Q: How does a small helical protein grip a surface where exposed valines lie among glycines and acidic loops? It has to cover the nonpolar side chains without leaving polar groups unpaired. The target is the outer membrane biogenesis protein BamB from Halolamina pelagica, possibly just one domain of it, and the binder is a 68-residue minibinder.

Target sequence: MTGGPVVADDLVVVRSYSTVRAFDTAGEQRWTVTVPEPDPQAIAISDEHVFIPAGDRLYAIDQGGAEAWRHQVDDGRVGTPTVAGDAVVFQDGEGGLTARAVTDGSERWTVTTEADGQPIVTAEALFQASRRGVVGCGEN

Starting binder: SRMLSYSEAVSLVERFVRKYEKKVEKANGGESEEYREILSAFRELLSNMRRMGPEMWELMRKFQKLNQ

Predicted structure:
């Protein structure tokens, strides 16, 4: 089962388990990277980077297949990333929903809706509601 | 640089599927295994794109792209 693939510019990126492969528009493989996570969560892409979730880490891979930056959560797993403008947004394990700069992974914002450790049911829902408000349409 | 339209993306991935079907057919041994993995990934991609549909694809394209 592959995760959500992306198509942008002259690069098509697909994931099969731990292996992420990038192809040019002629279908020739440009690069391959392997991440330490066989469960193929969907990837995301911006103009600069491909974002690959892998367990407790998110890898940002540049257009040539080299790691530009990575993010590691302290507790839990990285959620499926979504690119929004110049930020990548994802669940930061138990730390809430975070937005990081596409370019270097620096934090733009993090939303946690609790101070007492109760689950933040709403972190992902807040982000999805925000997307729906911006686009005027959502899966729901 | 621009994100492809739904029809452009589907056409591209359909071409990739056909390309790798031919590669699987002609390959032997370990090449066949790798090509089958790639083919499976493109078939899954195509299936997911068709399930998403053109309307959701175009919404994502419109709001994810900043320069088209």
């Amino acid at each position: 089962m592959t995760g959500g693939p992306v198509v942008a510019d002259d690069l098509v990126v697909v994931r099969s388990y731990s292996t992420v492969r990038a192809f040019d528009t002629a279908g020739e493989q440009r690069w391959t990277v392997t991440v330490p996570e066989p469960d193929p969560q969907a990837i995301a892409i911006s103009d600069e980077h491909v974002f690959i979730p892998a367990g407790d880490r998110l890898y940002a891979i540049d257009q040539g297949g080299a790691e530009a930056w990575r993010h590691q959560v302290d507790d839990g797993r990285v959620g499926t990333p979504t690119v929004a403008g110049d930020a990548v947004v994802f669940q930061d394990g138990e730390g809430g929903l975070t937005a990081r700069a596409v370019t270097d992974g620096s934090e733009r914002w993090t939303v946690t809706t609790e101070a007492d450790g109760q689950p933040i049911v709403t972190a992902e829902a807040l982000f999805q509601a925000s997307r729906r408000g911006v686009v005027g349409c959502g899966e729901n | 640089s621009r994100m492809l339209s739904y029809s452009e993306a589907v056409s591209l991935v359909e071409r990739f599927v056909r390309k790798y079907e031919k590669k699987v057919e002609k390959a032997n041994g370990g090449e066949s295994e790798e090509y089958r993995e790639i083919l499976s990934a493109f078939r899954e991609l195509l299936s997911n794109m068709r399930r998403m549909g053109p309307e959701m694809w175009e919404l994502m394209r419109k709001f994810q792209k900043l320069n088209q």

A: Each trial mutates the best design so far, called the current lead, and is compared with it. All structures and all gains or losses in binding are computed predictions, unconfirmed by measurement.

Q: What does A41V do in the binder's helix 2?

A: It underperforms the starting design in silico. Valine adds bulk and suits a helix less well than alanine, but neither design has a reliable placement on the target, so contacts cannot explain the result.

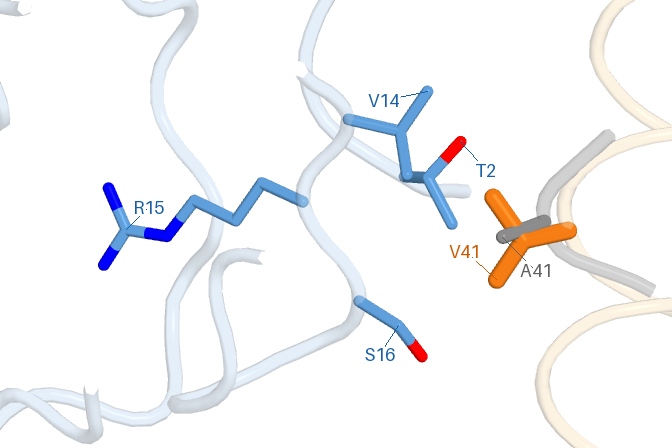
Binder mutation A41V, with the old side chain gray, the new one orange, and target residues T2, V14, R15 and S16 blue. In every panel, a dashed line is a polar contact in that particular model; the description keeps to bonds found in a majority of the models.

Q: What about E34V/E37L/E44H/F63I?

A: The set is predicted to weaken binding. It removes three negative charges from helix 2 and an aromatic ring from helix 3. The binding mode remains uncertain, and no single mutation can be blamed.

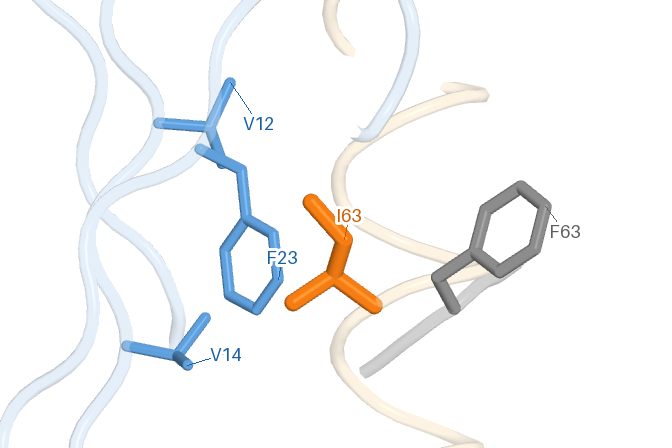
F63I with target V12, V14 and F23, the old binder overlaid on the new pose.

Q: How does K19R/F63W fare?

A: It also underperforms in silico. Helix 1 keeps its positive charge at position 19 and helix 3 gains a larger ring, but there is still no dependable pose to interpret.

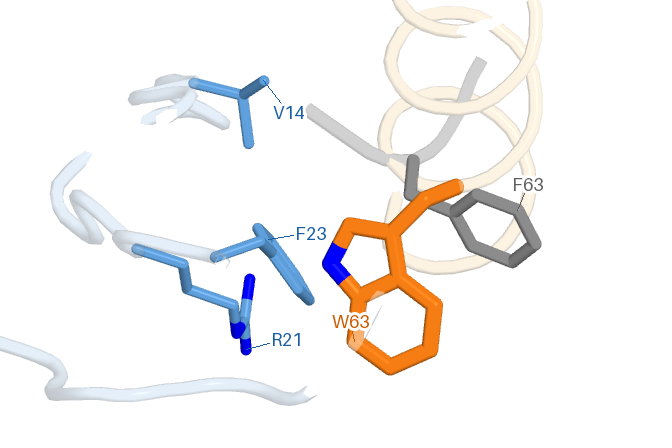
F63W with target V14, R21 and F23, the old binder overlaid on the new pose.

Q: And Y20F/E34D/I38R/E44W?

A: Predicted binding weakens, so the starting design remains the current lead. Helix 1 loses a hydroxyl, while helix 2 gets a shorter acid, a new positive charge and a bulky ring. With both placements uncertain, the cause is unclear.

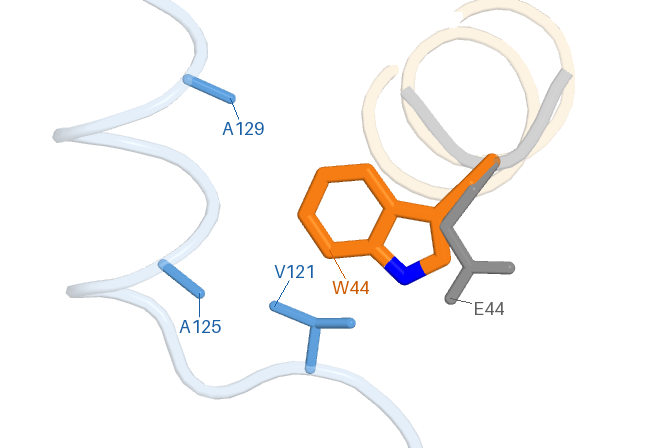
E44W with target V121, A125 and A129, the old binder overlaid on the new pose.

Q: What happens with F63L alone?

A: It is predicted to strengthen binding and becomes the current lead. The binder now takes a well-defined pose, in which its L63, on helix 3, rests against target A84 and F127 and makes a backbone-to-backbone hydrogen bond with target G85. Leucine may fit where a rigid ring does not. The earlier isoleucine and tryptophan come with other mutations, so they are not clean comparisons.

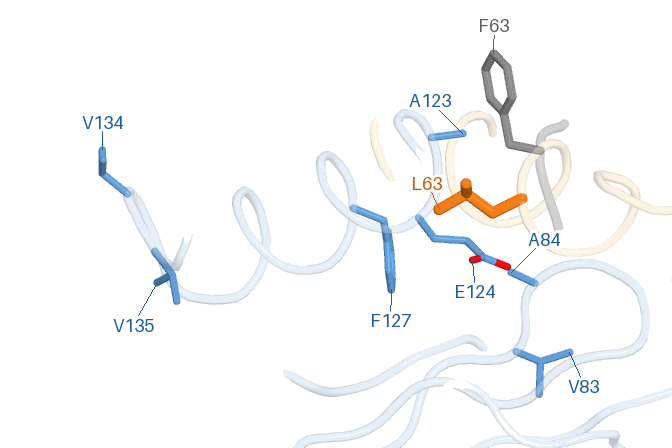
F63L among target residues including V83, A84, A123 and F127.

Q: With F63L in place, what does E37F do?

A: It underperforms by a wide margin in silico. Binder E37, on helix 2, forms a salt bridge with target R21, and the variant has no settled pose. Phenylalanine cannot supply the negative charge, which suggests that this pairing helps position the helix.

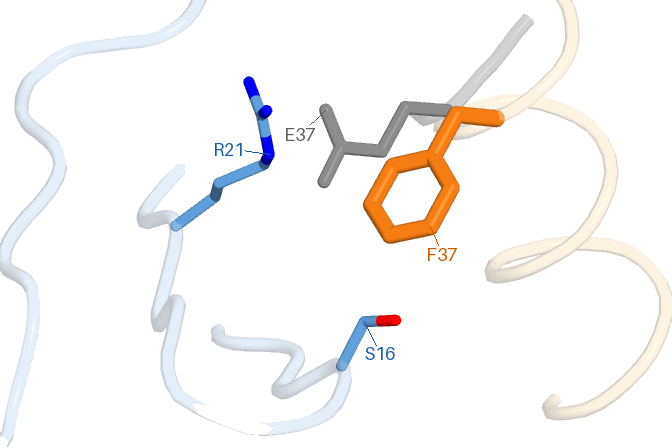
E37F beside target S16 and R21.

Q: What comes of M56R/M60Q in helix 3?

A: Predicted binding is essentially unchanged, and the current lead stays. Both methionines lie against target F127, whereas their polar replacements find no lasting partner. Binder L4 also loses contact with target A8, and binder L45 with target V14. The contacts do not explain why these losses cost so little.

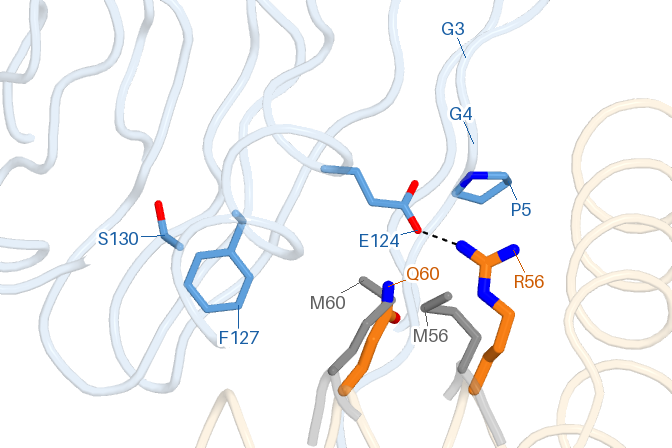
M56R/M60Q with target residues including G4, P5 and F127.

Q: And the charge reversal E44R?

A: It outperforms the current lead in silico and is carried forward. Binder E44, on helix 2, has no stable contact, while the arginine just grazes target M1, R15 and S16. Elsewhere, binder S1 gains a hydrogen bond to target Q63, and binder V13 meets target V7. A positive charge may suit this generally acidic target, or the benefit may come from a small shift in seating.

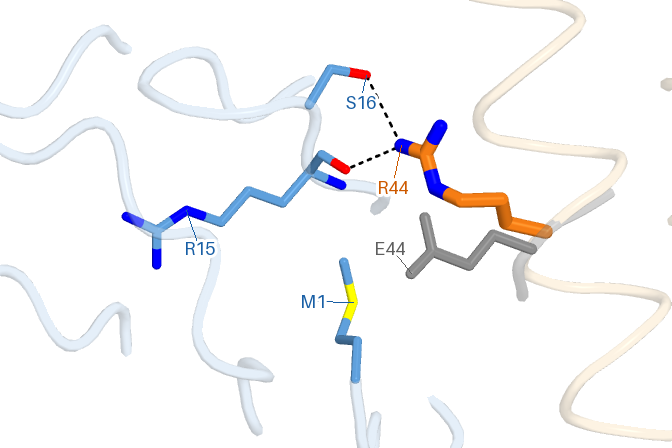
E44R beside target M1, R15 and S16.

Q: How does A9S/R15H/M49F/L63K compare?

A: It is predicted to weaken binding sharply, and the pose becomes uncertain. In the current lead, binder A9 and M49 both touch target V7, binder R15 brushes target T25, and binder L63 hydrogen-bonds through its backbone to target G85. A hydroxyl and a rigid ring could disturb the packing around that valine, and lysine removes the helpful leucine, but the effects cannot be separated.

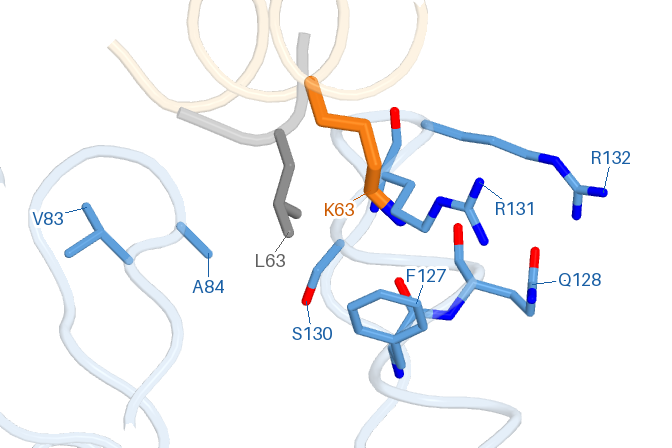
L63K overlaid on the earlier pose, with target residues including V83, A84 and F127.

Q: What about E37M/F42R/M60L/L63I?

A: This variant underperforms heavily in silico and cannot be placed reliably. It removes the acid that pairs with target R21 and puts a charge where binder F42 covers target V14 and F23. Either could be costly. On helix 3, M60 has no persistent contact at this stage, while isoleucine at 63 might disturb the backbone bond to target G85.

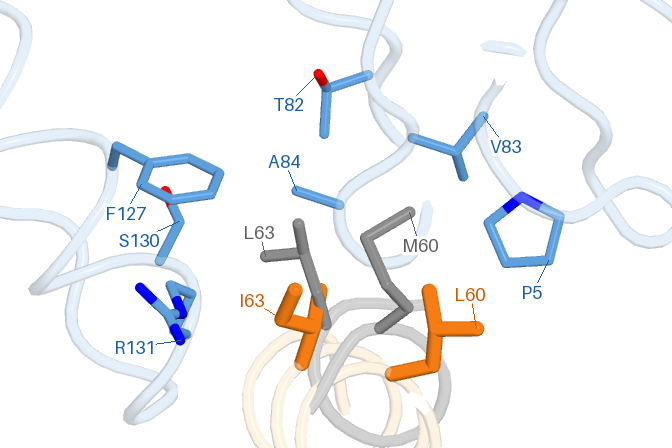
L63I and M60L overlaid on the earlier pose, with target residues including P5, A84 and F127.

Q: What does M3F/L4P/M56R/Q64A give?

A: It is predicted to strengthen binding greatly, and all four mutations enter the current lead. In the binder's opening loop, M3 only skims target V7 and A8, whereas F3 lies against target P5, A8, I45 and S46. Binder P4 keeps leucine's contacts with target A8 and D9 and adds V7.

On helix 3, A64 gives up glutamine's hydrogen bond to the target I45 backbone, meets target P5 and retains the backbone bond to target G85. Binder position 56 has no regular partner before or after. Binder S1 loses its hydrogen bonds to target D10 and Q63, and binder V13 leaves target V7. A broad ring beside a loop-stiffening proline plausibly outweighs those losses, although no mutation is isolated here.

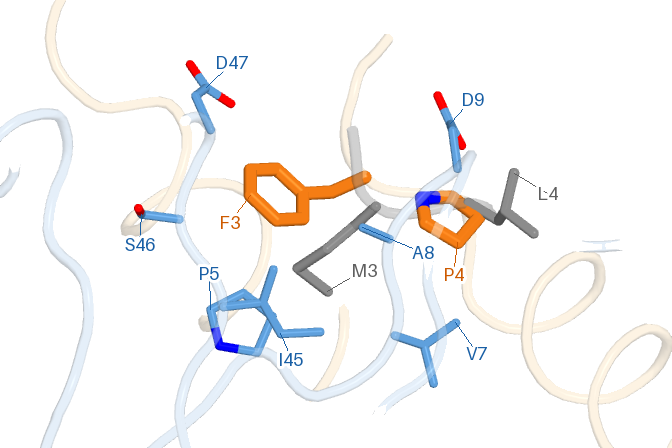
M3F and L4P with target residues including P5, V7, A8, I45 and S46.

Q: From there, what does F16M/I38M do?

A: Predicted binding weakens steeply, with no clear pose remaining. Binder F16, on helix 1, spans target V12, T25, A26 and G27, and binder I38, on helix 2, sits against target R21 and F23. Methionine is nonpolar too, but two flexible chains may define this surface less well.

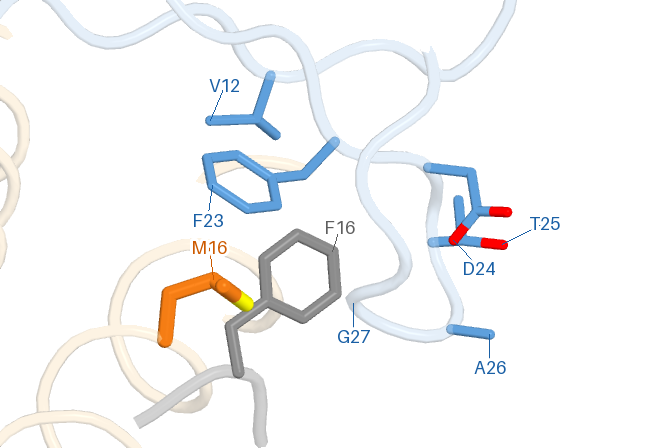
F16M with target V12 and the stretch from F23 to G27.

Q: And R2V/L45I?

A: The pair underperforms badly in silico and loses its defined placement. Binder R2, in the opening loop, forms a salt bridge with target D47 and backbone hydrogen bonds with target D9. Binder L45, on helix 2, contacts target V14. Valine cannot make the salt bridge, and isoleucine branches closer to the backbone than leucine, so either mutation could be responsible.

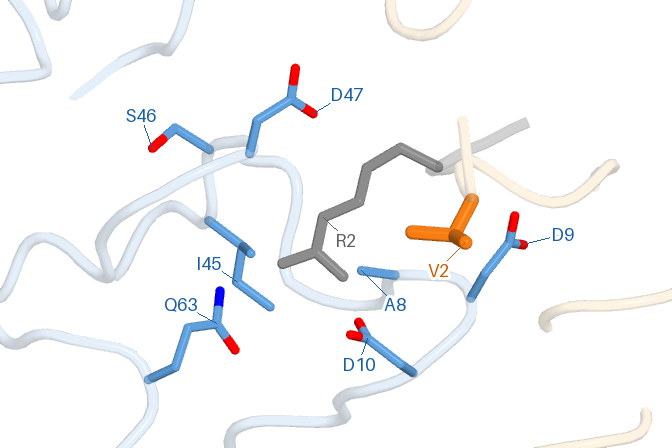
R2V overlaid on the earlier pose, with target residues including D9, D10 and D47.

Q: What does M60Q do by itself?

A: It performs about the same in silico and is not retained. Like methionine, glutamine at this helix 3 position lies against target G4 and P5, and it adds a hydrogen bond to the backbone of target G3. That bond may only repay the cost of taking the amide out of water.

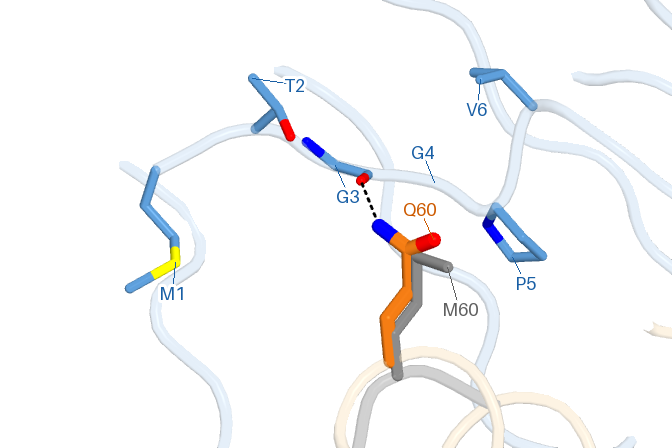
M60Q alongside target residues M1 through V6.

Q: How about S1M/R2I/E34I/A64L?

A: Binding is predicted to weaken greatly, and the pose is no longer dependable. Binder S1 hardly reaches target D9, but binder R2 and E34 form salt bridges with target D47 and R21, respectively, which isoleucines cannot replace. Leucine might also crowd the spot where binder A64 meets target P5 and G85. The lost charge pairs are a plausible cause, though not an isolated one.

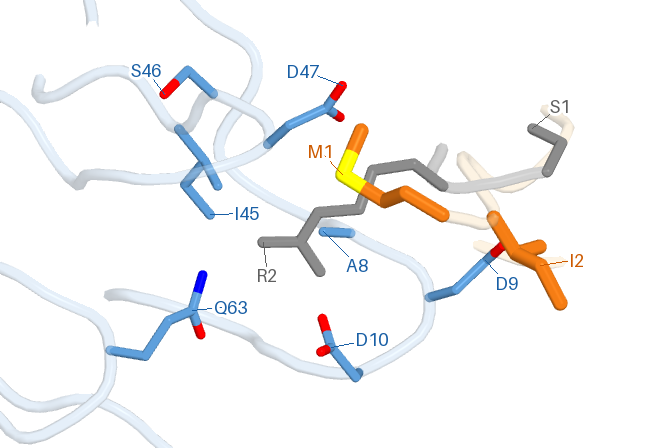
R2I and S1M overlaid on the earlier pose, with target residues including D9, D10 and D47.

Q: What is the result of F42L/M49K?

A: It strongly underperforms in silico, leaving the placement unresolved. Both positions are on helix 2, with F42 against target V14 and F23 and M49 against target V7. Leucine offers less surface than the ring, and lysine brings a charge toward a valine, so both may spoil nonpolar packing.

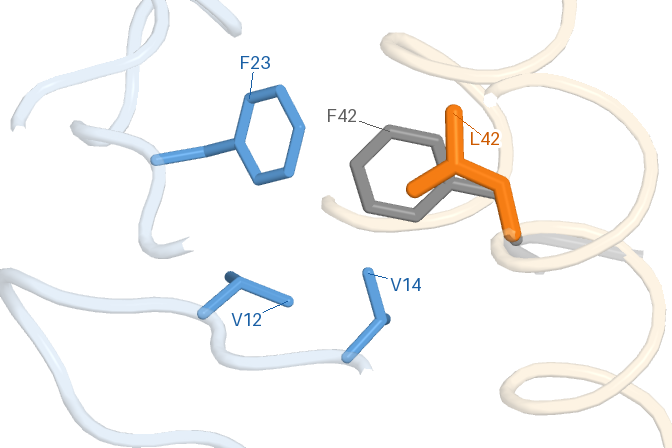
F42L overlaid on the earlier pose, with target V12, V14 and F23.

Q: And M49L on its own?

A: It is predicted to weaken binding. Methionine rests against target V7, which leucine scarcely reaches, and binder E8 now sits near the like-charged target D9. Position 49 seems to need reach as well as nonpolar character.

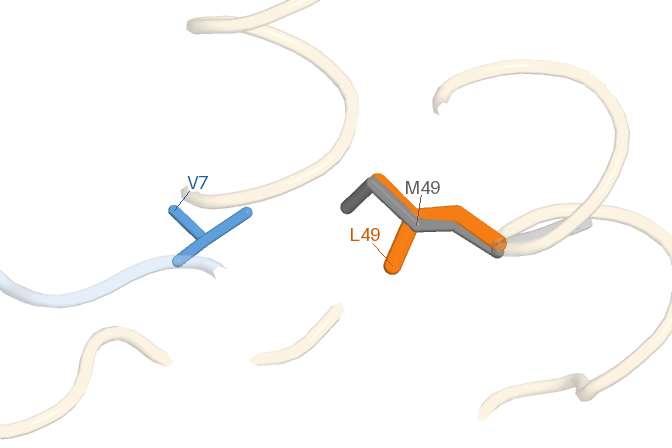
M49L beside target V7.

Q: What does L12I do in helix 1?

A: It underperforms markedly in silico. Binder L12 contacts target V12 and T25, while isoleucine keeps only a glancing touch on V12. Binder P4 also loses contact with target D9. Since the two side chains are isomers, the likely issue is shape: branching nearer the backbone changes where the bulk sits.

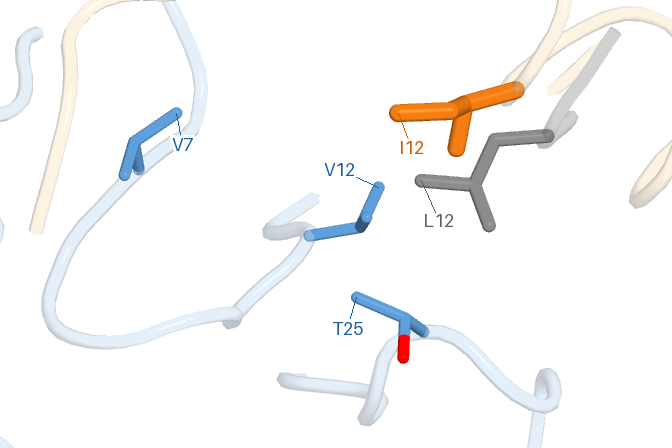
L12I with target V7, V12 and T25.

Q: What about F16L/K19I, in the same helix?

A: The pair outperforms the current lead in silico and is kept. Binder L16 retains target V12 but gives up the ring's contacts with target T25, A26 and G27. Binder I19 merely brushes target A26, whereas lysine touches target G27 and forms a salt bridge with target E28.

Elsewhere, binder Y20 gains contact with target G27, and binder R2 gains contact with target A8 and a hydrogen bond to the target D47 backbone, while binder F3 leaves target A8. The local losses do not explain the improvement. The binder may settle better overall, and neither mutation can take sole credit.

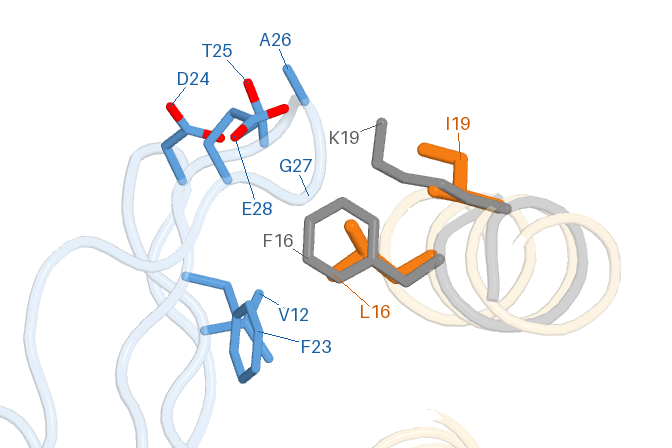
F16L/K19I with target V12 and the stretch from F23 to E28.

Q: Which design comes out best overall?

A: The one carrying M3F/L4P/F16L/K19I/E44R/M56R/F63L/Q64A. It far outperforms the starting design in silico and has a confidently predicted interface.

Final binder: SRFPSYSEAVSLVERLVRIYEKKVEKANGGESEEYREILSAFRRLLSNMRRMGPERWELMRKLAKLNQ

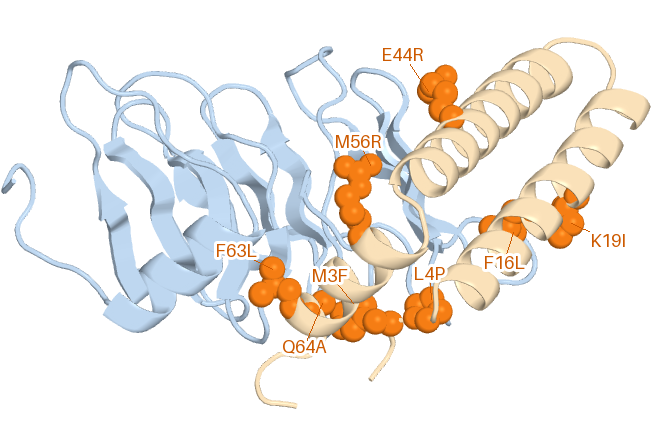
The whole final complex, with the target pale blue, the binder pale orange and side chains that differ from the start as orange spheres.

Q: What does this target want from a binder?

A: The predictions favor a closely fitted nonpolar center over target V7, V12, V14 and F23. Binder A9, L12, L16 and Y20 supply it from helix 1, I38, A41, F42, L45 and M49 from helix 2, and W57 from helix 3. Single mutations support leucine over isoleucine at 12 and methionine over leucine at 49.

Around that center, they favor leucine at binder position 63, against target A84, with the backbones of binder L63 and A64 bonded to target G85. An aromatic residue at 3 and proline at 4 appear to suit the target stretch from P5 to D9, though that evidence comes from a combined change. At the rim, the favored design pairs binder E37 with target R21 and binder R2 with the acidic patch at target D10 and D47, while binder R44 hydrogen-bonds to target S16 and the target R15 backbone. Binder position 60 accepts methionine or glutamine.

The predictions argue against trading the paired charges at binder positions 2 and 37 for nonpolar groups and, less directly, against putting charges at 42, 49 or 63. They also caution against treating similar hydrophobic residues as interchangeable, since a change in reach or branching alone can weaken modelled binding.